Q: The target is TsaE, a tRNA threonylcarbamoyladenosine biosynthesis protein from Aminobacterium, and the binder is a nanobody.

Target: MEITTASPEETKQVGIYMSDHVYPGLSILLYGDLGAGKTMLVRGLGEGLGARGVRSPSFTLINEYNGRLPLAHVDLYRLEKGEEYDLGLSEYLDDGFVMVIEWPDRLNVLPPEDTWILFFDRVSENVRRISFEAKGEKACQKLHALYKELEESKS

Starting nanobody: QVQLVESGGGLVQAGGSLRLACIASGRTDSINWMAWFRQAPGKEREFVAAIFLQVGHTYYGESVKGRFTISRDNAKNTVYLQMNRLKPEDTAVYFCAAISGLGGSPRDLTEYSFWGQGTQVTVSS

In silico complex, binder last:
Amino acid sequence: MEITTASPEETKQVGIYMSDHVYPGLSILLYGDLGAGKTMLVRGLGEGLGARGVRSPSFTLINEYNGRLPLAHVDLYRLEKGEEYDLGLSEYLDDGFVMVIEWPDRLNVLPPEDTWILFFDRVSENVRRISFEAKGEKACQKLHALYKELEESKS
Amino acid sequence: QVQLVESGGGLVQAGGSLRLACIASGRTDSINWMAWFRQAPGKEREFVAAIFLQVGHTYYGESVKGRFTISRDNAKNTVYLQMNRLKPEDTAVYFCAAISGLGGSPRDLTEYSFWGQGTQVTVSS
Repeated sequence: MEITTASPEETKQVGIYMSDHVYPGLSILLYGDLGAGKTMLVRGLGEGLGARGVRSPSFTLINEYNGRLPLAHVDLYRLEKGEEYDLGLSEYLDDGFVMVIEWPDRLNVLPPEDTWILFFDRVSENVRRISFEAKGEKACQKLHALYKELEESKS
Repeated sequence: QVQLVESGGGLVQAGGSLRLACIASGRTDSINWMAWFRQAPGKEREFVAAIFLQVGHTYYGESVKGRFTISRDNAKNTVYLQMNRLKPEDTAVYFCAAISGLGGSPRDLTEYSFWGQGTQVTVSS
């Protein structure tokens, strides 16, 4: 599944649509370089959930937010590749958080289920391409519903 | 700990097709990106295509987009490059490569830890 956005506001709107399809224990992994639109999408997701104070956690690893669902925003940019880290992420998922992870290449393994994987590409100065993949049956079903809503919104 | 072996190279006329294969062996559960790069005589190695093995997400170099298709068969630890509508400019040694770990920059050749020996593709006019 793939969509294109023509502005940061459109990218934020994608995050707002995502908020209607996330669920407790879902992990969302964000692949992409700096400036690829990840922060704007996370802002939209938080806004759609009614989460207060959603920000990129560039200076801290995990930021928690309250909303329709609890949201954990994890930014692994500052961790080194190949090191083992005990971040306690499984406990957040067990507690029913929606978890958004930036720079997931710092993780040792991908979650086997209940996972969305987003690939952000900068096409031009204002144009972004976002590709969506899912692992697990429920994650796939919810992603399909999101895609249908996004396609209908283009009309 | 990962060995990559390419096959399928050869001589083909312009407009023709070839299918390359890359078989991975060893600690293959530790790799998540596999890619094809190519190097023409006197030129630098250039990105052709990559695939994220866990979910099948792909990237293509601009010069091959729409003509080449990268695919995977995880049960066989094999990645394929279907090359269609070949041009003389596609003549090069094609290398299979893999990133150790989850990786995040599949177009960057410096991210790749494992490389095959290469297979020659020659496109005649």

How does the design sit?

A: All structures and outcomes here are computed predictions, without experimental testing. Numbering is sequential along each chain, not by an antibody scheme. The nanobody's W33 in CDR1 and F52, V55 and H57 in CDR2 gather around target F119, on a strand, while its Y59 hydrogen-bonds to target D121. CDR3 reaches target L110 and K81.

Q: The first candidate carries F52->H, G101->S, G103->N and S105->T. F52 rests against target L110 and F119. In CDR3, G101 has no steady contact, G103 grazes target Y31 and D105, and S105 grazes target D33. What happens?

A: It ranks higher and becomes the parent sequence. The pose shifts, losing contacts with target E133 and K135. H52 lies against target Y31 and F119, H52 and W33 hydrogen-bond to target D105, and S101 and N103 to target R106. Polar partners for these charged helix residues probably help, though no substitution can be credited alone.

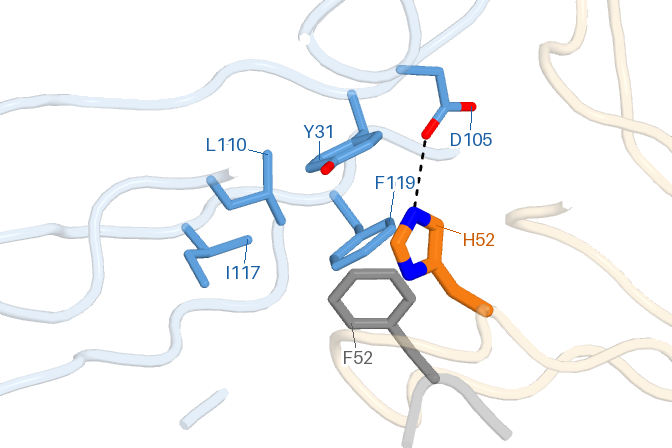
F52->H near target Y31, D105 and F119, with the old side chain gray, the new one orange and target residues blue. Each close-up shows one of several predicted models, with close polar atoms joined by dashes; some don't hold up in repeat predictions, and the text doesn't count them.

Q: What about N32->H, H57->L, S101->Y and N103->S? N32 hydrogen-bonds to target D105's backbone, H57 touches target F119, and the other two bond to target R106.

A: This ranks far lower, with no reliable pose. Replacing three hydrogen-bonding residues together may be responsible.

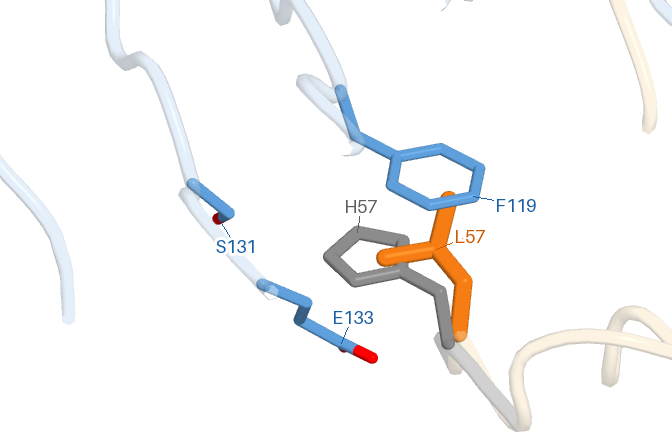
H57->L, overlaid on the earlier pose, near target F119, S131 and E133.

Q: In CDR2, V55 touches target I117 and F119. How does V55->W fare?

A: The modelled interaction gets stronger, and the substitution is kept. W55 retains both contacts, adds target L29, Y31 and L110, and hydrogen-bonds to Y31. The large indole apparently covers a hydrophobic patch that valine only partly reaches.

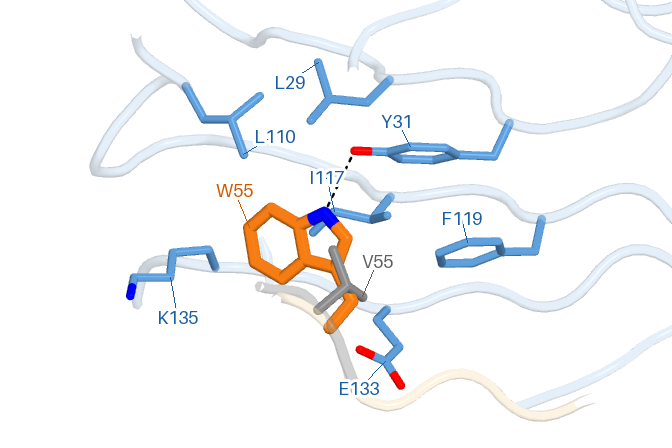
V55->W among target L29, Y31, L110, I117 and F119.

Q: Next come S101->Y, N103->L, G104->V and T105->Y. The first two positions bond to target R106, and the others brush target D33.

A: The candidate ranks far below the parent sequence and has no trustworthy pose. Bulkier residues may crowd CDR3 while displacing its polar contacts.

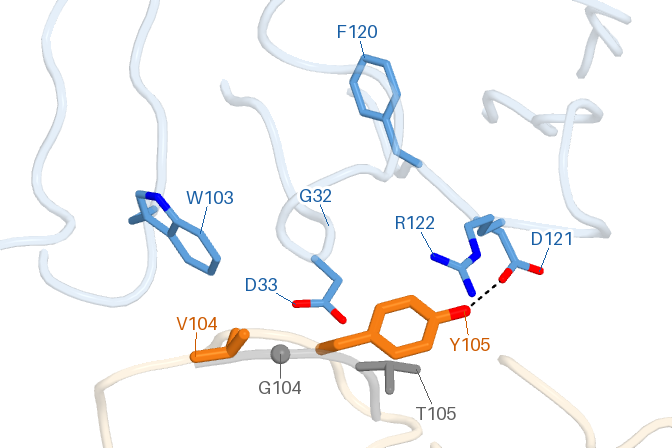
T105->Y and G104->V near target G32, D33 and W103.

Q: And S30->K, Y59->I, S100->A and G104->S? Y59 leans on target D121, S30 has no steady partner, S100 skims target K81 and D105, and G104 skims target D33.

A: These are predicted to destabilize the complex greatly. I59 scarcely reaches target D121, and the bonds from W33 to target D105 and N103 to target R106 disappear. Those losses probably outweigh gains elsewhere, including a salt bridge to target R129.

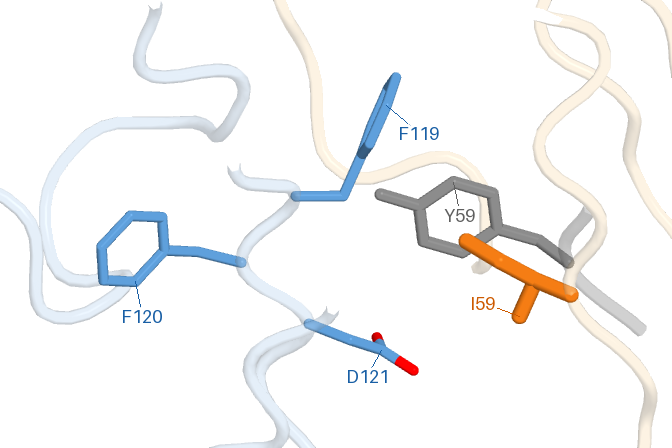
Y59->I beside target F119, F120 and D121.

Q: Consider H52->M, H57->L, S101->W and G104->R. Both histidines touch target F119, with H52 also meeting target Y31 and D105. S101 bonds to target R106, and G104 grazes target D33.

A: The ranking is much lower, and the pose is uncertain. Methionine cannot donate histidine's hydrogen bond, but any of the substitutions could contribute.

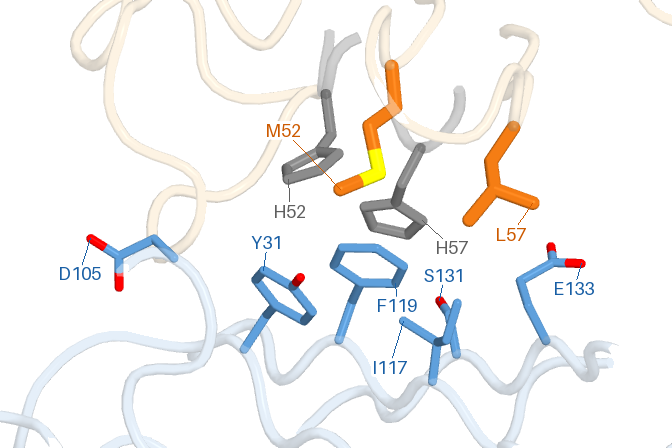
H52->M and H57->L near target Y31, D105 and F119.

Q: What of L102->P, R107->L, D108->S and L109->P in CDR3? L102 lightly touches target W103, D105 and R106, R107 forms a salt bridge with target D121, and the others have no steady contact.

A: The set is expected to enhance affinity and is carried forward. The salt bridge goes and P102 still touches only lightly, but N32 gains a hydrogen bond to target D105's backbone, and Y59 one to target D121. The prolines may stiffen the loop in a useful shape.

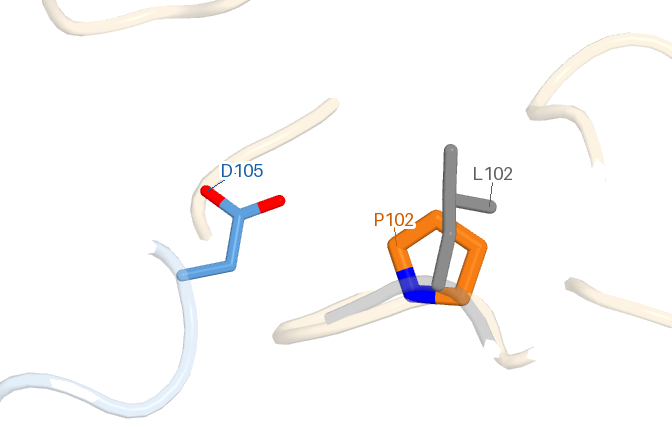
L102->P beside target D105.

Q: I99, early in CDR3, has no steady target contact. What does I99->V do?

A: It ranks higher, giving a new parent sequence. V99 makes no steady contact either, while P102 takes over from S101 in packing against target D105. The contacts do not clearly explain the gain.

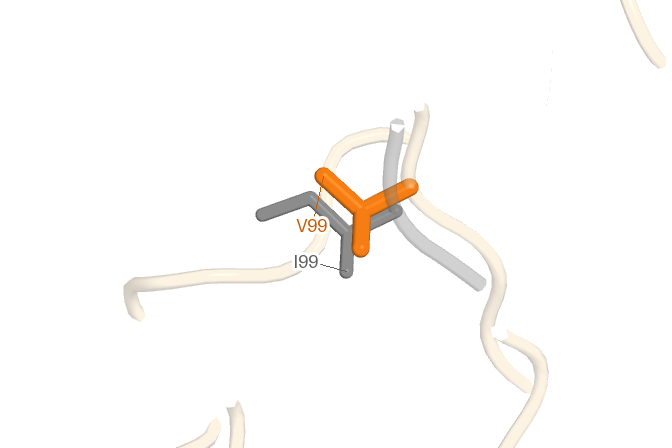
I99->V, with no target residue close enough to be drawn.

Q: S101 now hydrogen-bonds to target D105's backbone. What about S101->W?

A: The candidate falls far behind, without a dependable pose. A small hydroxyl side chain probably suits this spot beside the helix better than a large ring.

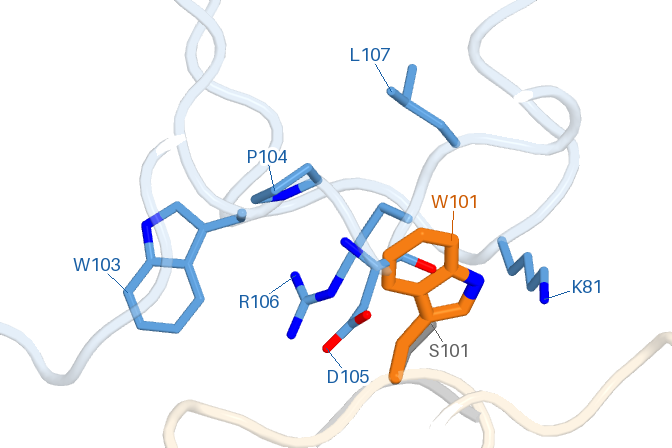
S101->W, overlaid on the earlier pose, near target W103, D105 and R106.

Q: How about I31->V, N32->K, H52->W and G104->L? I31 brushes target K81, N32 and H52 bond to target D105, H52 also contacts target Y31 and F119, and G104 brushes target D33 and W103.

A: Together they rank far lower, and no convincing pose emerges. Enlarging two partners of target D105 may disrupt its hydrogen bonds.

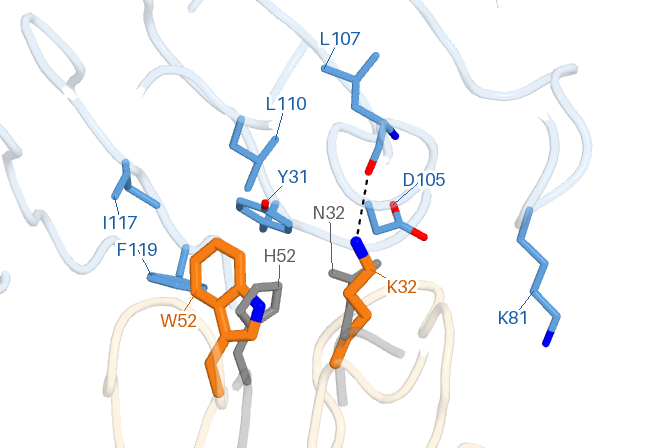
H52->W and N32->K around target Y31, K81, D105 and F119.

Q: Another candidate has S100->R, P102->I, G104->F and T105->A. S100 grazes target K81 and D105, and G104 target D33 and W103. P102 rests on target D105, and the backbones of P102 and T105 bond to target R106 and D33 respectively.

A: The modelled interaction gets much weaker. F104 settles against target G32 and D33, and N103 bonds to target G32, but N32 and W33 lose their bonds to target D105, which I102 hardly touches. The new contacts seem a poor trade for those at the helix.

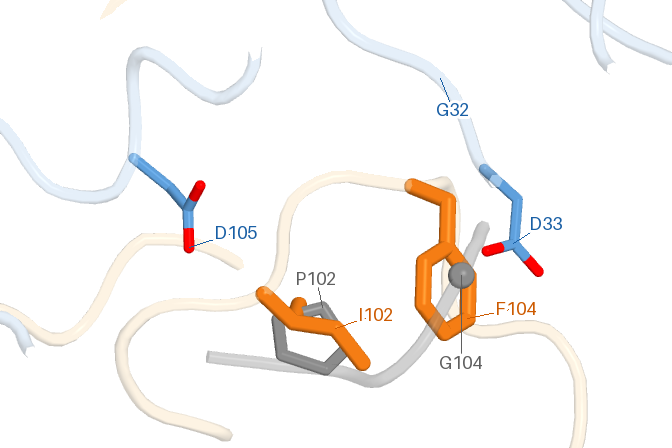
G104->F and P102->I near target G32, D33 and D105, with the old binder overlaid on the new pose.

Q: Take W55->V, S101->Y, P102->L and T105->S. W55 spans the target's hydrophobic patch, S101 and P102 engage target D105 and R106, and T105 bonds to target D33.

A: This is expected to reduce affinity sharply. V55 keeps only target Y31, I117 and F119. Y101 packs against target D105 and R106, but all four positions lose their hydrogen bonds, which likely adds to the cost of less hydrophobic coverage.

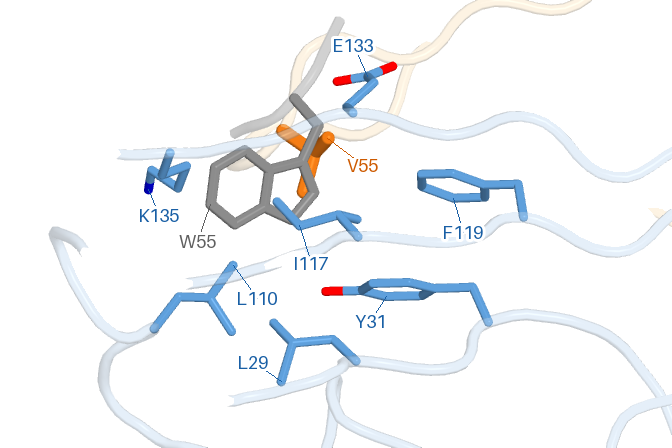
W55->V among target L29, Y31, L110, I117 and F119.

Q: G104 only skims target D33 and W103. What follows from G104->A?

A: It ranks far lower, with no reliable pose. Every replacement tried here, small or large, belongs to a much poorer candidate, so the loop may need a backbone conformation that glycine adopts most easily.

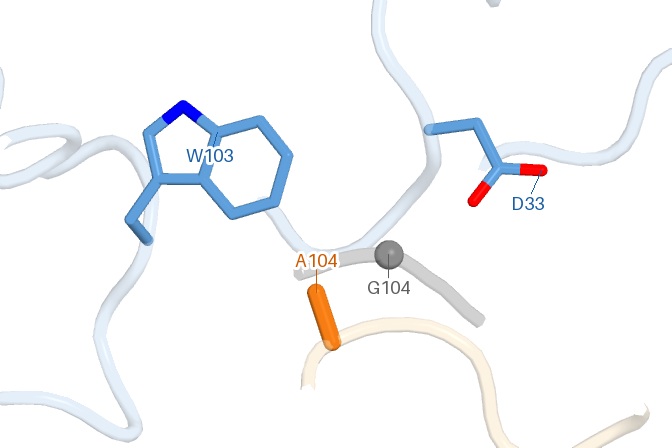
G104->A, overlaid on the earlier pose, near target D33 and W103.

Q: In CDR1, N32 lies against target D105 and bonds to its backbone. And N32->Y?

A: The ranking drops steeply, and the pose is unresolved. Asparagine's compact amide probably offers a hydrogen-bond geometry that larger side chains cannot match.

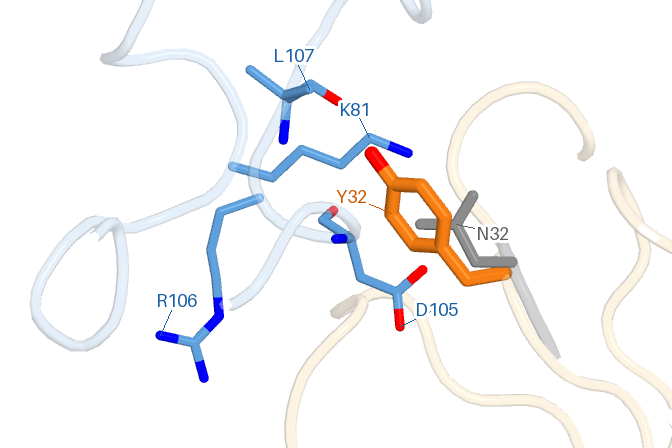
N32->Y, overlaid on the earlier pose, near target K81, D105 and R106.

Q: Y59 rests on target D121 and hydrogen-bonds to it. How does Y59->K compare?

A: It is predicted to destabilize the complex. K59 forms a salt bridge with target D121 and H57 gains a bond to it, while W55 loses target L29. A flexible lysine may support this edge less well than tyrosine's ring, despite the complementary charge.

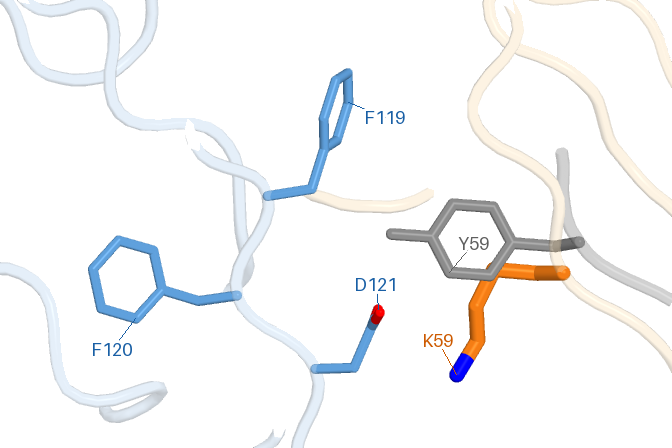
Y59->K beside target F119, F120 and D121.

Q: What about W55->V, H57->K, N103->S and T105->S? W55 covers the hydrophobic patch, H57 touches target F119, and N103 and T105 bond to target R106 and D33 respectively.

A: The modelled interaction gets far weaker. K57 adds a bond to target S131, but V55 retains only target I117 and F119, both serines lose their predecessors' bonds, and H52 leaves target F119. Thinner packing and lost polar contacts probably both matter.

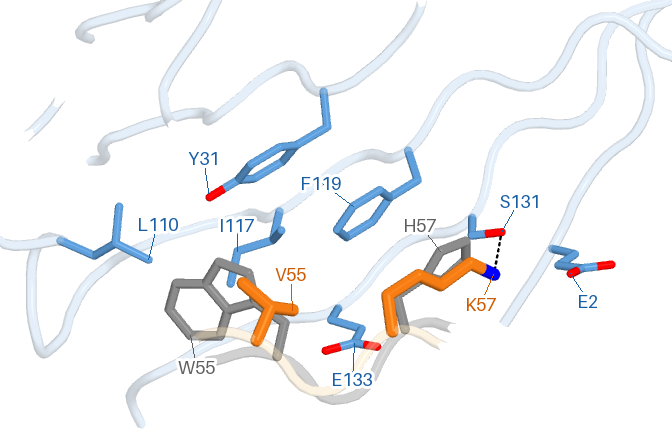
W55->V and H57->K near target Y31, I117, F119 and S131.

Q: Which design is best overall?

A: The parent sequence established by I99->V, which also carries F52->H, V55->W, G101->S, L102->P, G103->N, S105->T, R107->L, D108->S and L109->P. It ranks far above the start, with a confidently predicted interface.

Final nanobody: QVQLVESGGGLVQAGGSLRLACIASGRTDSINWMAWFRQAPGKEREFVAAIHLQWGHTYYGESVKGRFTISRDNAKNTVYLQMNRLKPEDTAVYFCAAVSSPNGTPLSPTEYSFWGQGTQVTVSS

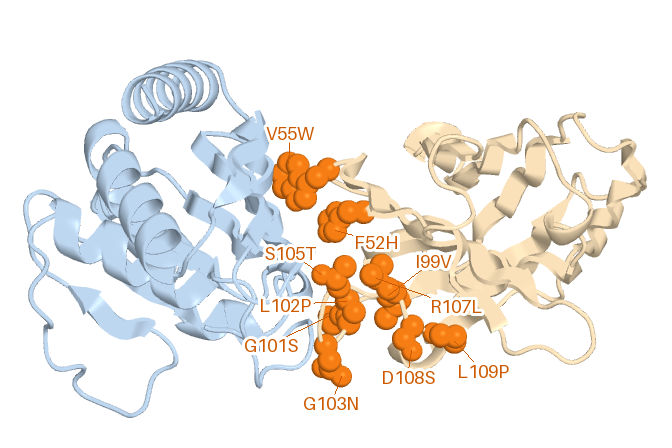
The final complex, with the target pale blue, the binder pale orange and side chains that differ from the start as orange spheres.

Q: What does this target want from a binder?

A: The predictions favor a large aromatic at binder position 55, covering target L29, Y31, L110, I117 and F119, with the binder's W33, H52 and H57 also around F119. They favor hydrogen bonds to the helix: the binder's N32, W33, H52 and S101 to target D105, and N103 and the P102 backbone to target R106. At the edges, the binder's T105 backbone meets target D33, and tyrosine at 59 suits target D121 better than lysine. They argue against bulky rings at binder positions 32 and 101, replacing G104, or giving up helix contacts for new ones nearby.